Swapping side chains on a minibinder for SufU

The starting design is a 93-residue minibinder that lays its beta strands and their loops against SufU, a bacterial zinc-dependent sulfurtransferase. Every structure and outcome described here is computed, and none is measured.

Target sequence: MDSLRELYQEVILDHGKNPRNFTTPDNATNKALGNNPLCGDQLTVYLKVDSGFVEDVSFIGHGCAISIASASMMTEFIKGKSEDEIKQIFNKFHEMCTDEGIDKGSIEELEKLQVLSGVREYPTRVKCATLPWHTLLAALAGEKEVTTE

Starting design: DLEDFEEEGFEIIYFTGVDIDGNEVYNYDVIFEKENLSAHIYINLKKNKASVAIGNKTYKLSKSKYKVDEDDDVDDIAEKLIKKLIKLFKAEQ

Predicted starting complex, target first:
């Protein structure tokens, strides 16, 4: 009984219309451009990495409400974390979004990110939700650009 | 008028964004709940382009591109594109 409208929960609309950490910083150490050419989403993620930890994170860009809200919540969630922690978080997030064996304990660890779980019913929206995370990992790896087809 | 489309069973979610060059851009998520369909409209007046991307469970992902004038009214562009979407979605009945 899920409908597409149910993806647009109040939290998604808030973060889509009022994205957090939505700025171009003047002290970034890493950045990457992420593209989802099928949906038209385009984001730049900026990081300040210090001693293997993401000290600060921000983004600019445009896209559907799902991609912008995902980026906004990502920046709040991963600040202060290491690359290994971020990879573990993304693996859980990706499993949630693709319905690849849902573990309630793992989903609860995603906290506010859980509002995006409905994308699993809409394959094109999975790419919207995951683009910011692929872009973040590219930035950490020193890659300039990533595309999610 | 965008409110007229909501009375026809379409929900429109509008918000702004920024392209890679710092230009303000305009975004519309268009949802037709009865058909379980959605589309994303992107308008960049500074780069003279707009696009419509459609995708859900029942539609193959597709993207159409349009040329626009920098002096065009964004609401007029969006209205025209939404009318095209409505025509397309109803034709799939």
């Amino acid at each position: 009984m899920d409908s597409l409208r149910e993806l647009y929960q109040e939290v998604i609309l808030d973060h889509g219309k009022n994205p957090r950490n939505f700025t171009t910083p003047d002290n970034a150490t890493n950045k990457a451009l992420g593209n989802n050419p099928l949906c038209g989403d385009q984001l730049t993620v900026y990081l300040k990495v210090d001693s293997g930890f993401v000290e600060d994170v921000s983004f600019i860009g445009h896209g559907c409400a799902i991609s912008i809200a995902s980026a906004s919540m990502m920046t709040e969630f991963i600040k202060g974390k290491s690359e290994d922690e971020i990879k573990q978080i993304f693996n859980k997030f990706h499993e949630m979004c693709t319905d690849e064996g849902i573990d309630k304990g793992s989903i609860e660890e995603l906290e506010k990110l859980q509002v995006l779980s409905g994308v699993r019913e809409y394959p094109t929206r999975v790419k919207c939700a995951t683009l910011p995370w692929h872009t973040l990992l590219a930035a950490l790896a020193g890659e300039k650009e990533v595309t999610t087809e | 008028d965008l409110e007229d489309f909501e009375e026809e069973g379409f929900e429109i979610i509008y918000f702004t964004g920024v392209d890679i060059d710092g230009n303000e851009v305009y975004n519309y998520d268009v949802i037709f709940e009865k058909e379980n369909l959605s589309a994303h409209i992107y308008i960049n007046l500074k780069k003279n382009k707009a696009s419509v991307a459609i995708g859900n469970k029942t539609y193959k992902l597709s993207k159409s591109k349009y040329k626009v004038d920098e002096d065009d009214d964004v609401d007029d562009i969006a209205e025209k594109l939404i009318k095209k979407l409505i025509k397309l979605f109803k034709a799939e009945q």

The binder's Glu11, Ile13 and Ile31 meet the target's first helix, around Leu4, Arg5 and Tyr8. The binder's Phe15, Val18, Asp29, His40 and Tyr42 gather around the target stretch from Gly61 to Ala65. The binder's later strands reach the target's Pro37 to Cys39 loop and its Glu121 to Arg125 segment. Each round applies one or more swaps to the running best, initially this design.

Round 1 brings S62D. Predicted affinity for the target is maintained. Neither serine nor aspartate at this position in the binder's fifth strand holds a steady target contact, which probably explains the indifference. The binder's Val18 picks up a contact with the target's Ile60, but the running best stays as it is.

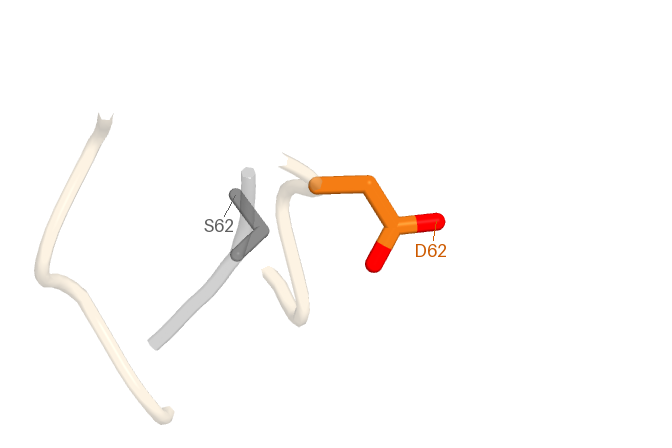
S62D, with no target residue near enough to draw; close-ups show the old side chain in gray, the new one in orange and target residues in blue. Each close-up shows one of several predicted models, with close polar atoms joined by dashes; some don't hold up in repeat predictions, and the text doesn't count them.

For F15Q, in round 2, the predicted binding outlook is negative. From its binder loop, Phe15 rests against the target's Lys17, Gly63, Cys64 and Ala65. With glutamine, the complex cannot be placed reliably. A polar amide may be a poor substitute for a greasy ring here, and the swap is dropped.

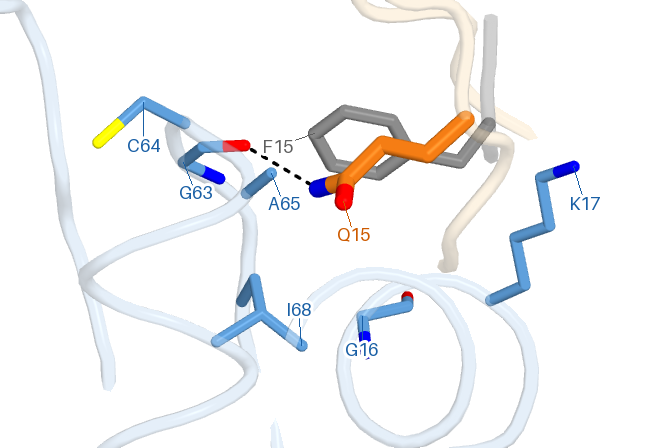
F15Q beside the target's Gly16, Lys17, Gly63, Cys64, Ala65 and Ile68.

Taken alone, the F15Y variant of round 3 is predicted to bind less tightly than the running best. Tyrosine keeps the ring and adds only a hydroxyl, yet the binding arrangement again becomes uncertain. The site may lack room or a partner for that polar group. Phe15 stays.

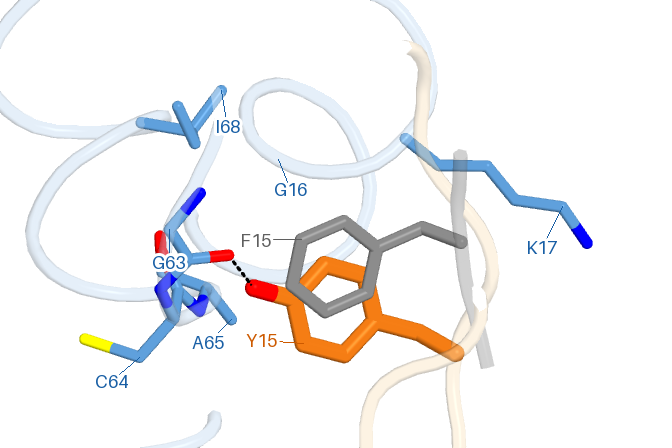
F15Y with the target's Gly16, Lys17, Gly63 to Ala65 and Ile68.

For the E33T variant in round 4, the computed strength of binding persists. Glu33, in a binder loop, lies against the target's Ser3 and Arg5, while the shorter threonine reaches only Arg5. The Ser3 contact seems to matter little. The swap is not kept.

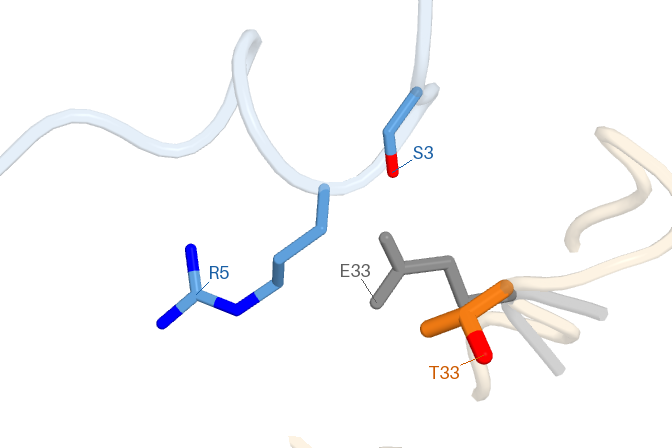
E33T near the target's Ser3 and Arg5.

In round 5, consider G55D, which is predicted to improve binding. Gly55, in the binder's fourth strand, only grazes the target's Thr124. Aspartate sits against that threonine, hydrogen-bonds to it and forms a salt bridge with the target's Arg125. Pairing an acid with this positive charge plausibly outweighs the lost contact between the binder's Ala53 and the target's Cys39. This becomes the running best.

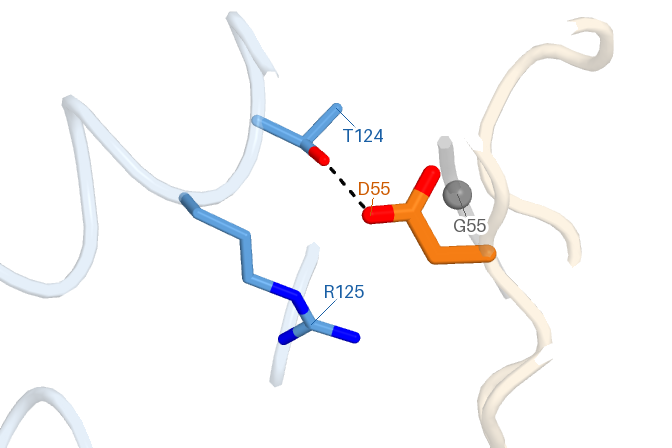
G55D with the target's Thr124 and Arg125.

Round 6 combines Y14Q, D19Q and K63Y. Modelled affinity worsens. Binder positions 14 and 19 remain at the fringe, while the new Tyr63 settles against the target's Cys39 and Gly40. Some contacts appear elsewhere, but the binder's Phe15 loses the target's Gly63 and Cys64, and its Val18 loses a backbone hydrogen bond to the target's Gly61. That loosening may be the cost, though no single swap can be blamed. All are discarded.

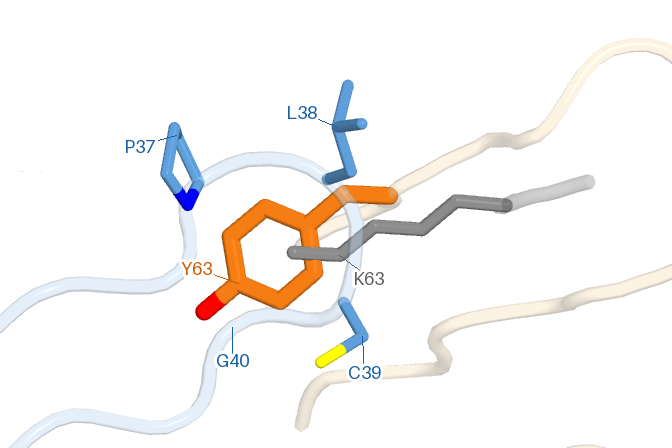
K63Y beside the target's Pro37, Leu38, Cys39 and Gly40.

For N27Q, D29W and S38V together, in round 7, the computed outlook is strongly negative. No dependable bound arrangement emerges. The binder's Asn27 made only glancing contacts, but its Asp29 hydrogen-bonded to the backbone of the target's Ala65, and its Ser38 to the target's Arg125. Bulky tryptophan and nonpolar valine are unlikely to reproduce those bonds, although their separate effects are unknown. The set is dropped.

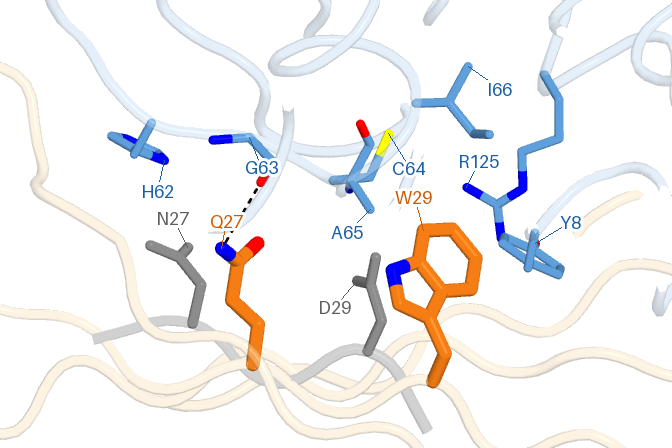
D29W and N27Q among the target's Tyr8, His62 to Ile66 and Arg125.

The round 8 variant, with E11N, F15Y and V18Q, is expected to bind far less tightly than the running best. Its position on the target is unresolved. Besides repeating the tyrosine swap, it removes the charge that paired with the target's Arg5 and puts an amide where valine met the target's Phe22 and Ile60. Any of these could contribute, and none is kept.

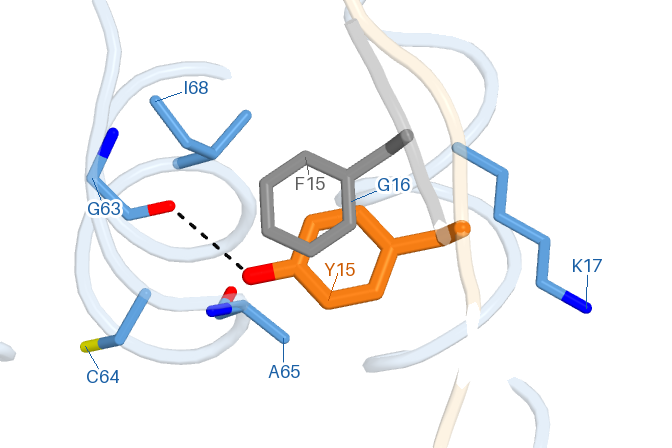
F15Y alongside the target's Gly16, Lys17, Gly63 to Ala65 and Ile68.

With Y14W in round 9, the predicted strength of binding holds steady. Either ring, on the binder's first strand, merely brushes the target's Lys17, so the extra bulk apparently finds nothing to cover. Tyr14 stays.

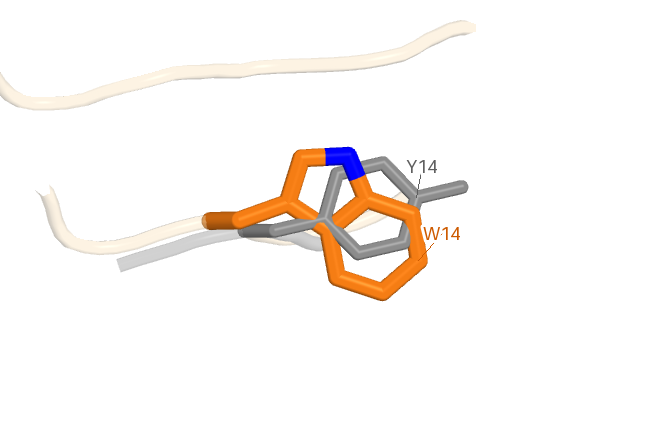
Y14W, with no target residue close enough to be drawn.

Round 10 turns to A53Y, which improves modelled binding. Ala53, in the binder's fourth strand, scarcely reaches the target's Leu38 and Cys39. Tyrosine lies against Cys39 and Gly40, probably filling space that a methyl group leaves empty. The binder's Glu33 also gains a salt bridge with the target's Arg5. The swap joins G55D in the running best.

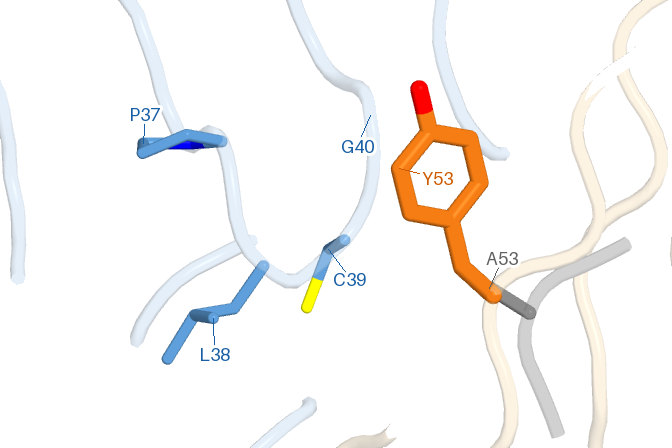
A53Y next to the target's Pro37 to Gly40 loop.

Round 11 applies F15Q to this updated design. Predicted affinity worsens sharply. Phenylalanine's contacts with the target's Lys17 and Gly63 to Ala65 again give way to an uncertain complex. The gains elsewhere do not appear to compensate for an amide here, and the running best stands.

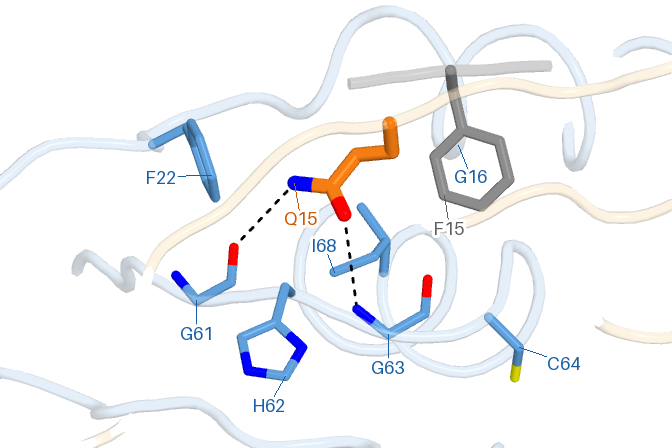
F15Q amid the target's Gly16, Phe22, Gly61 to Cys64 and Ile68.

For F15E, in round 12, the modelled outlook is strongly negative. No trustworthy placement is found. Although the target's Lys17 is close, burying a carboxylate where the ring sat probably costs more than any charge pairing could repay. The swap is set aside.

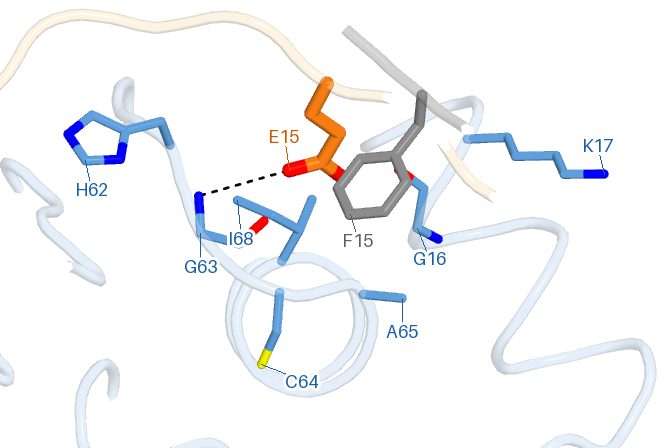
F15E with the target's Gly16, Lys17, His62 to Ala65 and Ile68.

Taken alone, the Y42S variant of round 13 is predicted to bind about as tightly as the running best. Tyr42, in the binder's third strand, leans on the target's His62, which serine hardly reaches. A visible contact can evidently contribute little. Tyr42 is retained.

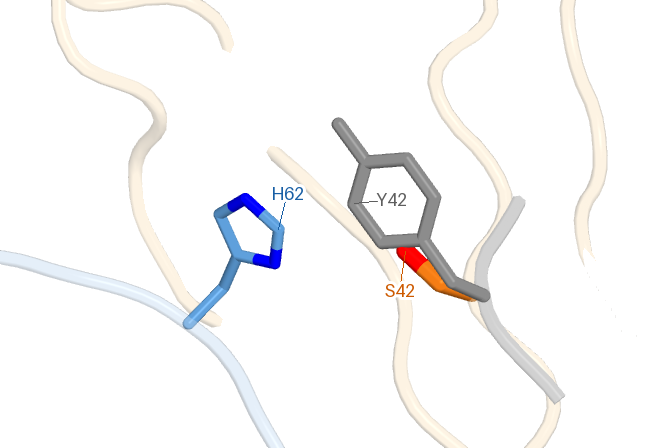
Y42S near the target's His62.

For the E11M variant in round 14, the computed strength of binding grows. Glu11, in the binder's first strand, forms a salt bridge with the target's Arg5. Methionine gives that up but still lies along Arg5 and also reaches the target's Tyr8 and Leu13. Covering this hydrophobic helix face seems worth more than the charge pair, even as the binder's Ser38 loses its bond to the target's Arg125. Met11 enters the running best.

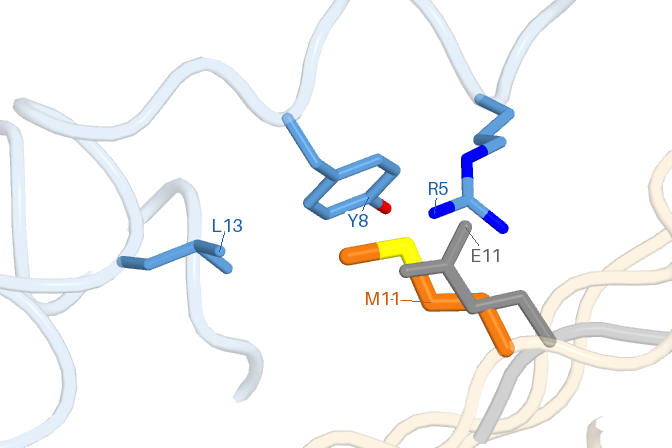
E11M with the target's Arg5, Tyr8 and Leu13.

In round 15, consider F15L, E24K and K60P, which together are predicted to improve binding. Leucine keeps the target's Cys64 and Ala65, trading Lys17 and Gly63 for Gly16. Binder position 24 has no steady contact before or after, while proline at position 60 newly meets the target's Leu38. The binder's Ile13 gains the target's Ala65, and its Thr16 gains Pro19 and a hydrogen bond to the backbone of Lys17. Some contacts with the target's Tyr122 and Thr124 go, including the hydrogen bond from the binder's Asp55. Leucine may fit because it remains nonpolar, but no swap can be credited alone. All three are kept.

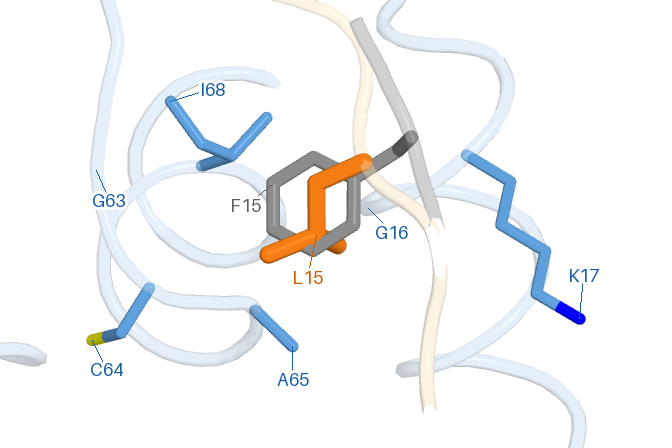
F15L beside the target's Gly16, Lys17, Gly63 to Ala65 and Ile68.

The best design overall carries E11M, F15L, E24K, A53Y, G55D and K60P. It is predicted to bind far better than the start, with a confidently modelled interface.

Final design: DLEDFEEEGFMIIYLTGVDIDGNKVYNYDVIFEKENLSAHIYINLKKNKASVYIDNKTYPLSKSKYKVDEDDDVDDIAEKLIKKLIKLFKAEQ

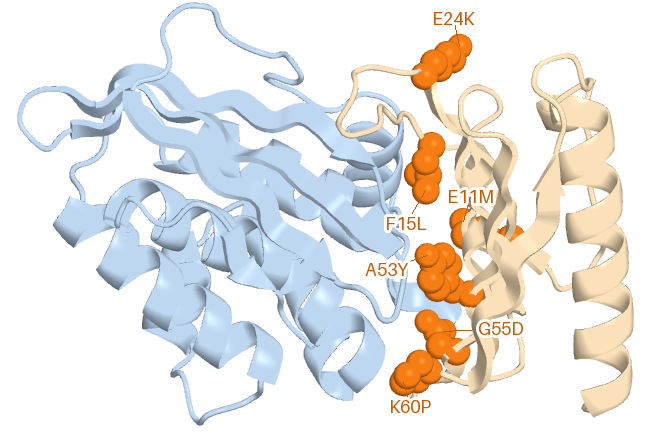
The whole final complex, with the target in pale blue, the binder in pale orange and side chains that differ from the start as orange spheres.

For this target, the predictions favor a nonpolar side chain at binder position 15, phenylalanine or, alongside other swaps, leucine, against the target's Cys64 and Ala65. They favor methionine at binder position 11, joining Ile13 and Ile31 on the target's first helix. They also favor tyrosine at position 53 over the target's Cys39 and Gly40, and aspartate at position 55 opposite its Arg125.

The binder's Val18, Asp29 and Ser38 look worth preserving for their hydrogen bonds and fit, though they were changed only in combinations. Binder positions 14, 33, 42 and 62 tolerate the swaps tried without predicted gain. The clearest thing to avoid is a polar or charged group at position 15, even a hydroxyl added to the ring.